A glutamate on a β-strand of the target, a YolD-like family protein from Oceanobacillus, sits at the centre of this site, where all three CDR loops of a nanobody converge on it. Every structure and effect described here comes from computational prediction, and none has been confirmed by experiment.

Target sequence: MNDRGSIKWTAMMLPEHVEYLRKKKKESQKISKPVIDAQQLDYMEQQLQFATINNSSITITYYDDGEMQTTTCQASNIKVTKKHLQLNMDNDTLEFPLNNLLNIESE

Starting nanobody: QVQLVESGGGLVQAGGSLRLSCAASGFTVSDYSMAWFRRAPGKEREFVAAIGLSGDSPYYTDSVKGRFTISRDHAKNTVSLQMNSLRPEDTAVYYCARARRVIRFSREDSYDYWGQGTRVTVSA

In silico complex, binder last:
């Protein structure tokens, strides 16, 4: 009916899309940054809130200079502002603009 | 044009202090994550400190925690590294760097603009 289809769209898109894009990068060069809409952003925020409440892990997918990257972390290690996501790790910190965030899946 | 110019290096005895400054032009320093790296003679360039955008969160390599402080000055458009309790192993050329949009703070390949460096020598 509406943009709420982003939950279904995001879930179905991530596994197949990530694998295809990874293979394409190995074969041809950098890929263009995928575009996500506001409904997908709302879905990902809900997934993060859900994982935070349940003290569970999440898998995030983000765009970095022609590549899609995936990492798994605890929701409590993530700080999100309106502009940026920061992930604190034991031996480093990852930071990127929210526009580079492609998917969040709670475990 | 993006430029980063480091200053404040010099010769200092162990236990002393220095304050390094990085003057930025061509961009606003508060809009980017910024870092200091260093290269000791005969060694690879290594991460020292970074200051991020999410809450202005500083991050330090273990060997400098508690001794070094990274900060920004919005009015002067500079990034500084206050270095206290200096040791001979801190002897290096120190470089200021500006981050790409997706970064890991300690990774050299996360930074796309670099200064020429300022030399710090810590005598025993």
């Amino acid at each position: 009916m509406n943009d709420r289809g982003s939950i279904k769209w995001t879930a179905m898109m991530l596994p197949e899309h990530v694998e295809y894009l990874r293979k394409k990068k190995k074969e041809s060069q950098k890929i263009s940054k995928p575009v996500i809409d506001a409904q997908q952003l709302d879905y990902m925020e809900q997934q993060l809130q859900f994982a935070t409440i349940n003290n569970s892990s999440i898998t995030i997918t983000y765009y970095d200079d022609g590549e899609m990257q995936t990492t798994t972390c605890q929701a409590s290690n993530i700080k999100v502002t309106k502009k940026h996501l920061q992930l604190n790790m034991d031996n480093d910190t990852l930071e990127f603009p929210l526009n580079n965030l492609l998917n969040i899946e709670s475990e | 044009q993006v430029q980063l110019v480091e200053s404040g290096g010099g010769l200092v005895q162990a236990g002393g202090s220095l304050r390094l400054s990085c003057a930025a032009s061509g961009f606003t320093v508060s809009d980017y994550s910024m870092a200091w790296f260093r290269r000791a003679p005969g060694k690879e360039r290594e991460f020292v400190a970074a200051i991020g955008l999410s809450g202005d969160s500083p991050y330090y390599t273990d060997s400098v925690k508690g001794r070094f402080t990274i900060s920004r000055d919005h009015a002067k458009n500079t990034v500084s590294l206050q270095m206290n309790s200096l040791r001979p192993e801190d002897t290096a050329v120190y470089y200021c760097a500006r981050a790409r949009r997706v970064i890991r703070f300690s990774r050299e390949d996360s930074y796309d603009y670099w200064g020429q460096g300022t030399r710090v020598t810590v005598s025993a």

That glutamate is Glu95. The nanobody reaches it with Ser33 in CDR1 and with Leu53 and Ser54 in CDR2, while CDR3 lies alongside the strand and pairs with the backbone of target Thr93 and Glu95. Nearby, binder Arg100 forms a salt bridge with target Asp64. Each mutant is compared with the parent sequence, meaning the best design up to that point.

F105S changes a CDR3 phenylalanine that rests against target Thr93 and Glu95 and makes backbone hydrogen bonds to Asp92 and Thr93. The mutant ranks far lower. It cannot be placed reliably on the target, so there are no new contacts to read, but the ring probably helps hold this stretch of loop against the strand.

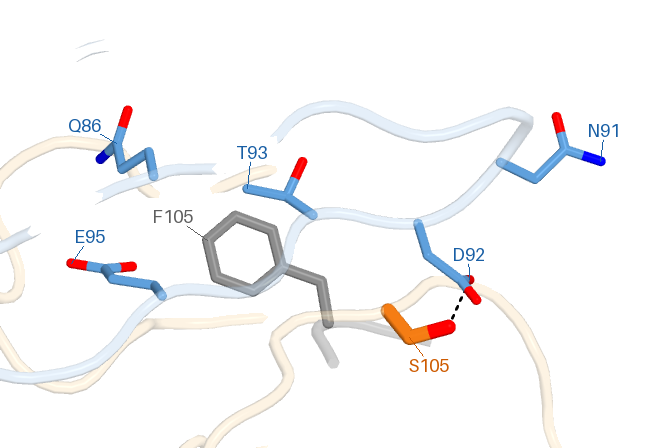
F105S beside target Asp92, Thr93 and Glu95, with the old side chain in gray, the new one in orange and target residues in blue. Each close-up shows one of several predicted models, with close polar atoms joined by dashes; some don't hold up in repeat predictions, and the text doesn't count them.

R107K exchanges one basic residue for another at a CDR3 position that only grazes target Asp92. Predicted binding is essentially unchanged, and Arg107 stays. Lysine makes the same glancing contact, so the swap presumably alters little that the target can sense.

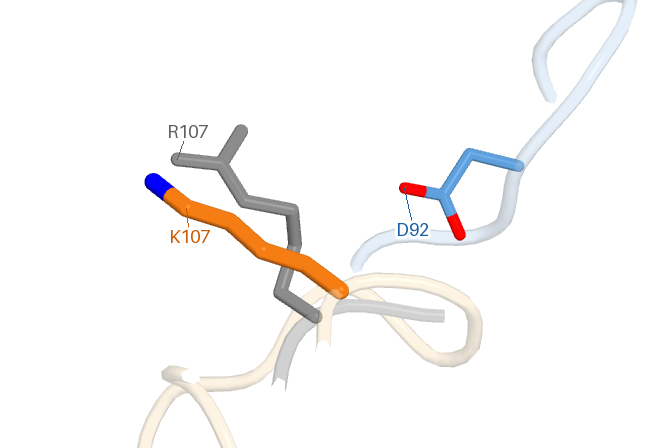
R107K near target Asp92.

R101E reverses the charge of a CDR3 residue that leans on target Pro97. This mutant outperforms the parent sequence in silico and takes its place. The glutamate keeps the proline contact and adds a hydrogen bond to target Asn100. The gain could come either from that bond or from removing the long, positive arginine.

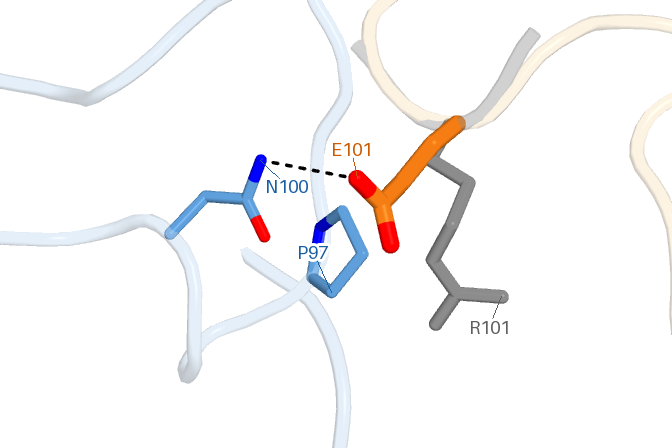
R101E with target Pro97 and Asn100.

With Glu101 in place, F105S again removes the ring that covers target Thr93 and Glu95. The mutation is predicted to be severely damaging. Once more no dependable binding mode emerges, which suggests that the improvement at position 101 cannot make up for the phenylalanine.

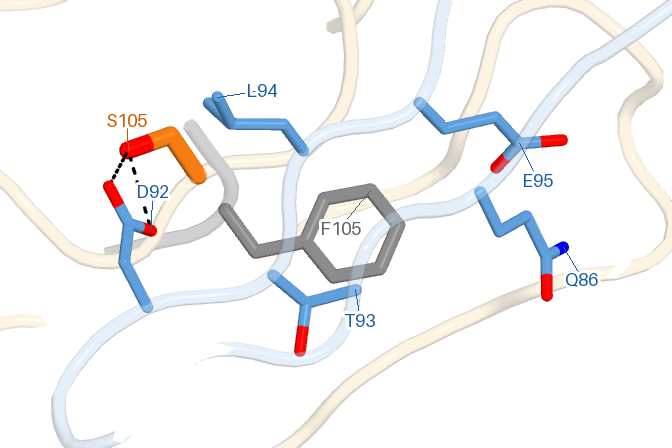
F105S along the target segment from Asp92 to Glu95.

In CDR2, S57F replaces a serine that hydrogen-bonds to target Lys79. It is predicted to be tolerated, with no gain to carry forward. The phenylalanine finds no stable partner, and target Glu95 loses both its backbone hydrogen bond from binder Ser54 and its packing with binder Ile103. These lost contacts appear to contribute little.

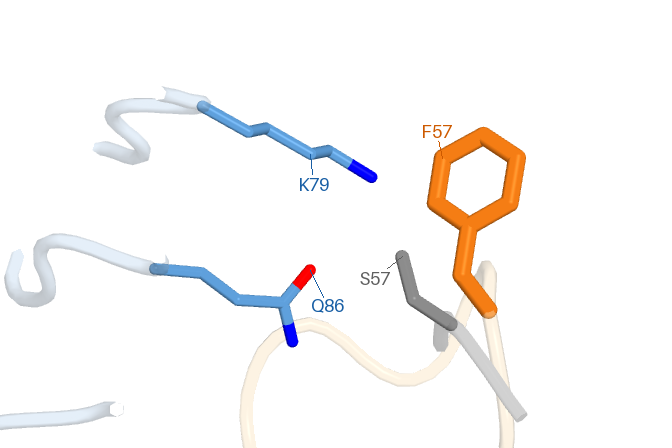
S57F near target Lys79 and Gln86.

S57Y puts a tyrosine in place of the same serine, the partner of target Lys79. The ranking hardly moves, so Ser57 remains. Tyrosine also makes no lasting contact, and binder Ile103 again stops packing against target Glu95. Taken together, the two aromatics suggest that there is room here but no pocket to reward a ring.

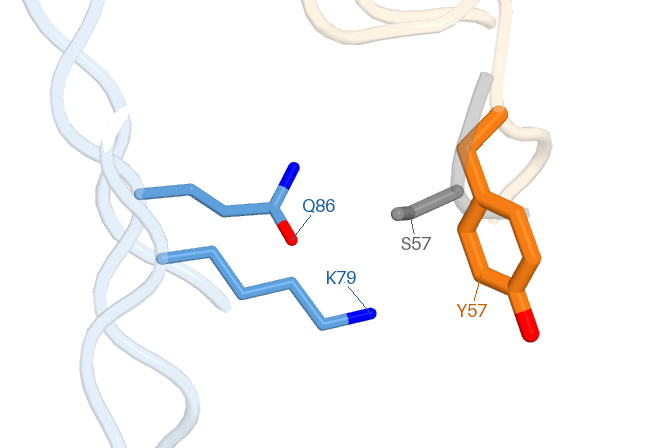
S57Y near target Lys79 and Gln86.

S54N alters the CDR2 serine that touches target Gln86 and bonds through its backbone to Glu95. The mutant ranks about level with the parent sequence and is not kept. Asparagine retains Gln86 and reaches target Thr81 but gives up the Glu95 bond, which may amount to an even trade.

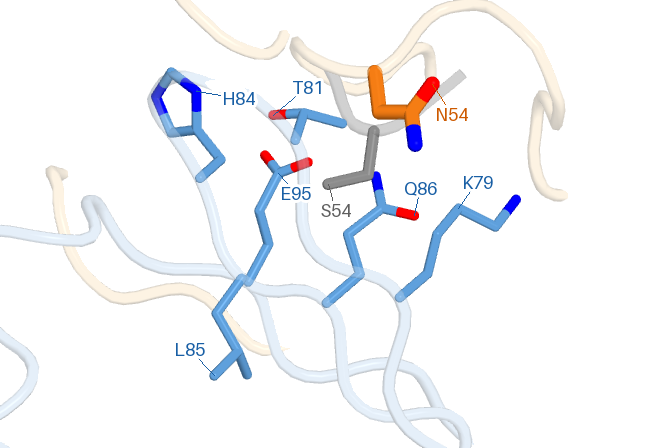
S54N among target Thr81, His84, Gln86 and Glu95.

E101G strips away the side chain that contacts target Pro97 and hydrogen-bonds to Asn100. Predicted binding is about the same, and Glu101 is retained. Glycine only brushes target Glu95, Phe96 and Pro97, while binder Val102 picks up a contact with Asn100. Since glycine does as well as glutamate, the earlier gain probably owes more to losing arginine than to the new hydrogen bond.

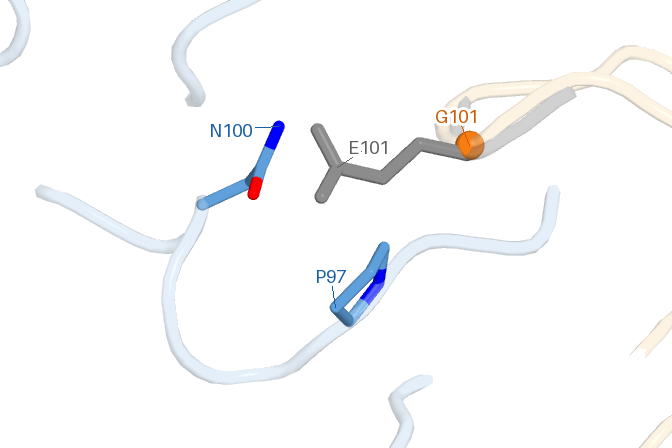
E101G with target Pro97 and Asn100.

F105L substitutes an aliphatic side chain for the ring lying across target Thr93 and Glu95. The mutant underperforms in silico. Leucine preserves the backbone hydrogen bonds and the Thr93 packing but no longer covers Glu95. Its penalty is milder than that of serine, consistent with a position that needs nonpolar bulk and is best served by a broad, flat surface.

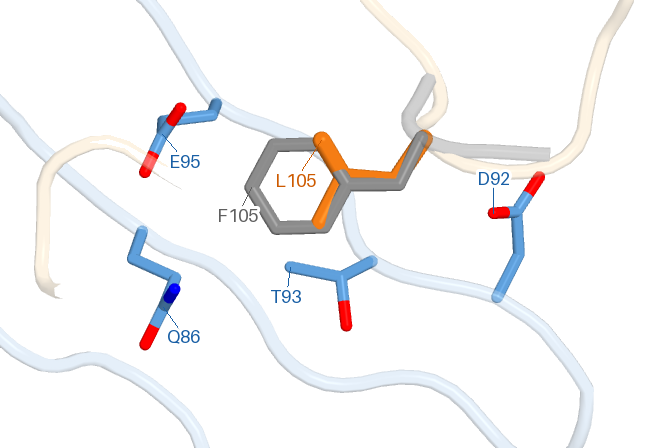
F105L beside target Asp92, Thr93 and Glu95.

S106R lengthens a CDR3 residue that hydrogen-bonds to target Asp92 through both its backbone and its hydroxyl. Predicted binding is improved, and Arg106 joins the parent sequence. The arginine keeps the backbone bond, lies against Asp92 and hydrogen-bonds to the main chain of target Asn91. Binder Tyr59 gives up its own bond to Asn91 and gains contact with Thr93, while the Ser54 backbone bond and Ile103 packing at target Glu95 disappear. A long, positive side chain plausibly suits this acidic loop, though the surrounding shifts may also matter.

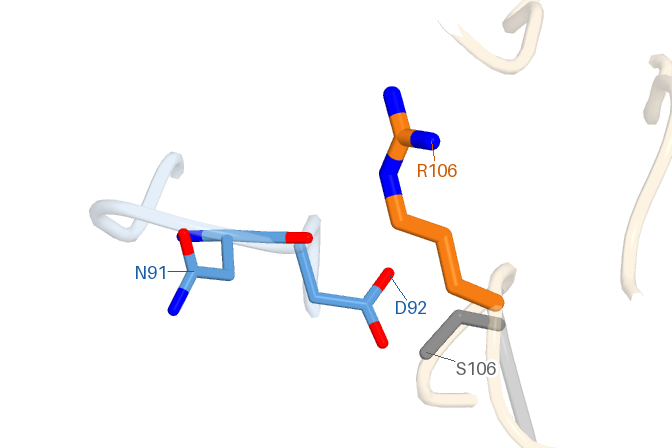
S106R at target Asn91 and Asp92.

R106K replaces that arginine, with its contacts to target Asn91 and Asp92, by lysine. The change is predicted to be tolerated, and arginine stays. Lysine makes equivalent hydrogen bonds and rests against both residues, so reach and positive charge seem to count for more than the guanidinium group itself.

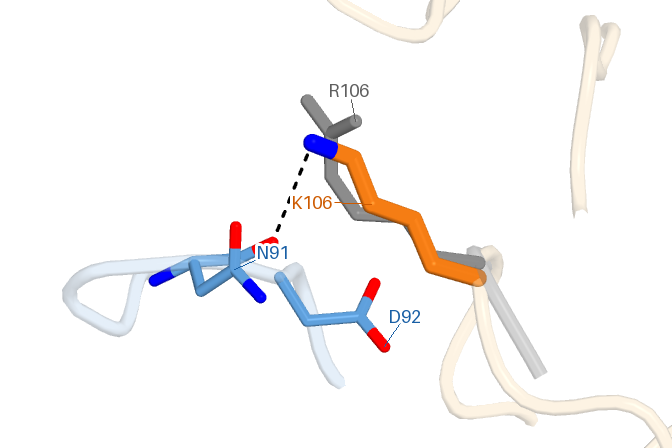
R106K at target Asn91 and Asp92.

S54W introduces a tryptophan where serine, in the current parent sequence, hydrogen-bonds to target Glu95. This mutant ranks lower. The indole spreads over target Thr81, Lys83 and His84, with a hydrogen bond to His84, but the link to Glu95 is gone. Asparagine loses its Glu95 bond without penalty, so the sheer size of tryptophan is the likelier problem, although the contacts alone do not show this.

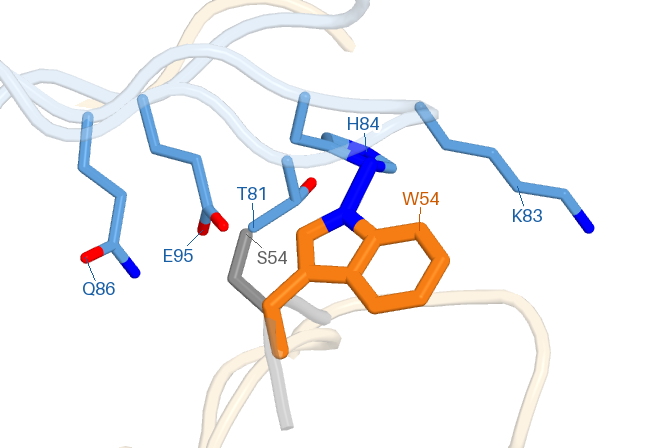
S54W among target Thr81, Lys83, His84 and Glu95.

I103H changes a CDR3 isoleucine that by now engages target Glu95 only through backbone pairing. The mutation is predicted to be advantageous and is carried forward. Histidine maintains the pairing, and it also packs against Glu95 and forms a further hydrogen bond with it. A polar ring that can donate to a carboxylate is probably a better neighbour for this glutamate than a hydrocarbon is.

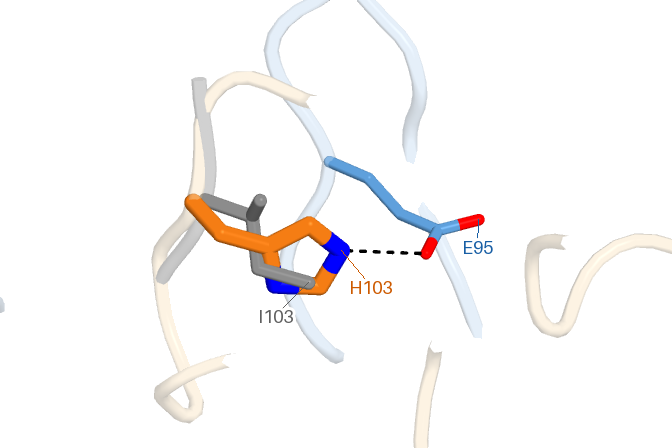
I103H next to target Glu95.

V102H places a histidine one residue earlier, where valine nestles among target Tyr62, Asp64 and Phe96. Predicted binding is sharply reduced. The histidine touches Asp64, Phe96 and Asn100, and hydrogen-bonds to Asn100 and the backbone of Tyr63. However, binder Arg100 loses its salt bridge to target Asp64, and binder Glu101 loses its bond to target Asn100. The larger, polar ring seems to fit this partly aromatic niche only by unsettling its neighbours.

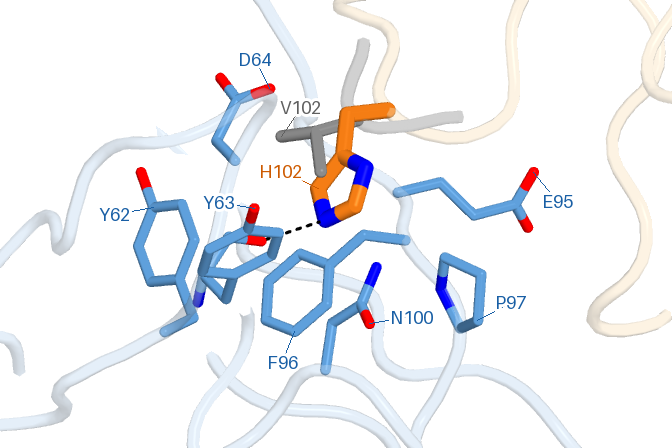
V102H among target Tyr62, Tyr63, Asp64, Phe96 and Asn100.

R104L removes the charge from a CDR3 residue lying against target Met89 and Leu94. The two designs perform alike in silico, and Arg104 is kept. Leucine holds both contacts and also touches target Asp92, which suggests that the arginine serves mainly as nonpolar surface here.

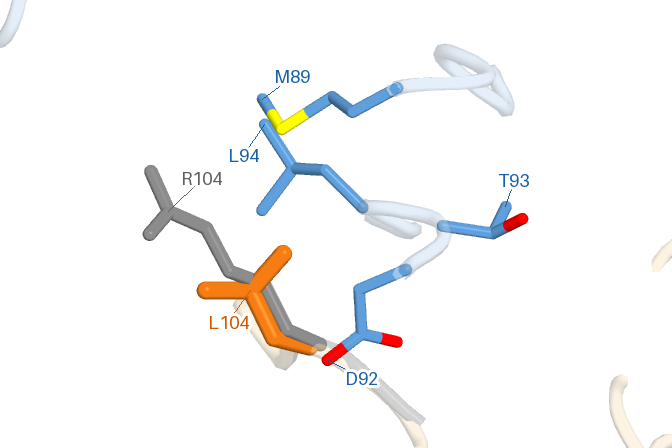
R104L with target Met89, Asp92 and Leu94.

H103L swaps leucine for the histidine that packs against and hydrogen-bonds to target Glu95. The mutation is predicted to be damaging. Backbone pairing and packing both survive, but the side-chain hydrogen bond does not. With isoleucine and leucine each ranking below histidine, that polar contact is the likely source of its advantage.

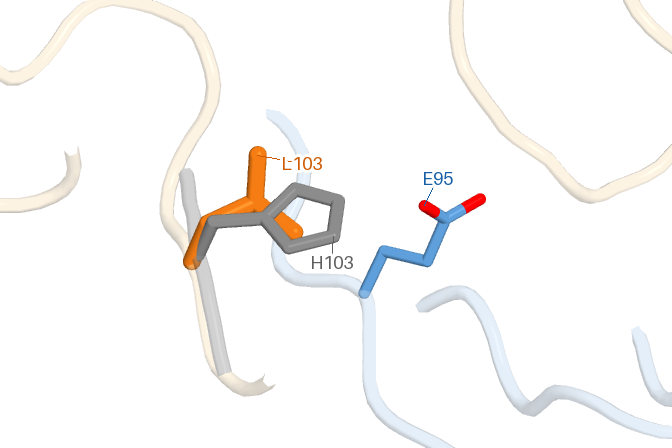
H103L next to target Glu95.

R106K, now alongside His103, again replaces the arginine that engages target Asn91 and Asp92. Predicted binding is effectively unchanged, leaving the parent sequence as it is. Lysine reproduces the hydrogen bonds and the Asp92 packing, supporting the idea that either long basic residue will serve.

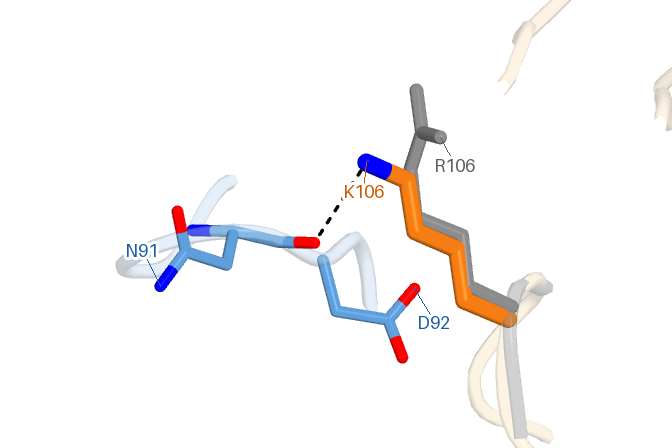
R106K beside target Asn91 and Asp92.

The best design of the series carries R101E/I103H/S106R. It ranks far higher than the starting nanobody, and its interface is predicted with confidence. In this model binder Glu101 also forms a salt bridge with target Lys33, which may explain why arginine is less welcome at that position, and binder Asp56 pairs with target Lys79.

Final nanobody: QVQLVESGGGLVQAGGSLRLSCAASGFTVSDYSMAWFRRAPGKEREFVAAIGLSGDSPYYTDSVKGRFTISRDHAKNTVSLQMNSLRPEDTAVYYCARAREVHRFRREDSYDYWGQGTRVTVSA

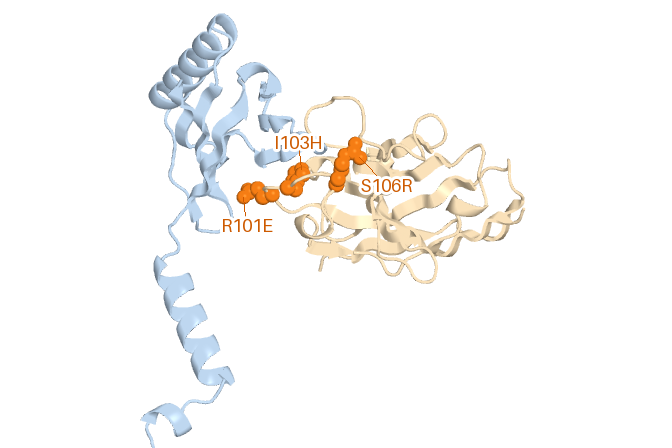
The whole final complex, with the target in pale blue, the binder in pale orange and the side chains that differ from the start as orange spheres.

For this target, the predictions favor a CDR3 that pairs with the backbone of the Thr93 to Glu95 strand, supported by hydrogen bonds to Glu95 from CDR1 and CDR2. Along that loop they prefer a compact nonpolar residue at 102 against target Tyr62 and Phe96, a hydrogen-bonding histidine at 103 for Glu95, a phenylalanine at 105 across Thr93 and Glu95, and arginine or lysine at 106 for Asn91 and Asp92. Position 101 does better with glutamate than with arginine, and glycine serves about as well as glutamate. Binder positions 57, 104 and 107 accept the substitutions tried, while 54 is best kept small and polar. The changes to avoid are shrinking Phe105, putting a bulky polar ring at 102, returning 103 to an aliphatic residue and placing tryptophan at 54.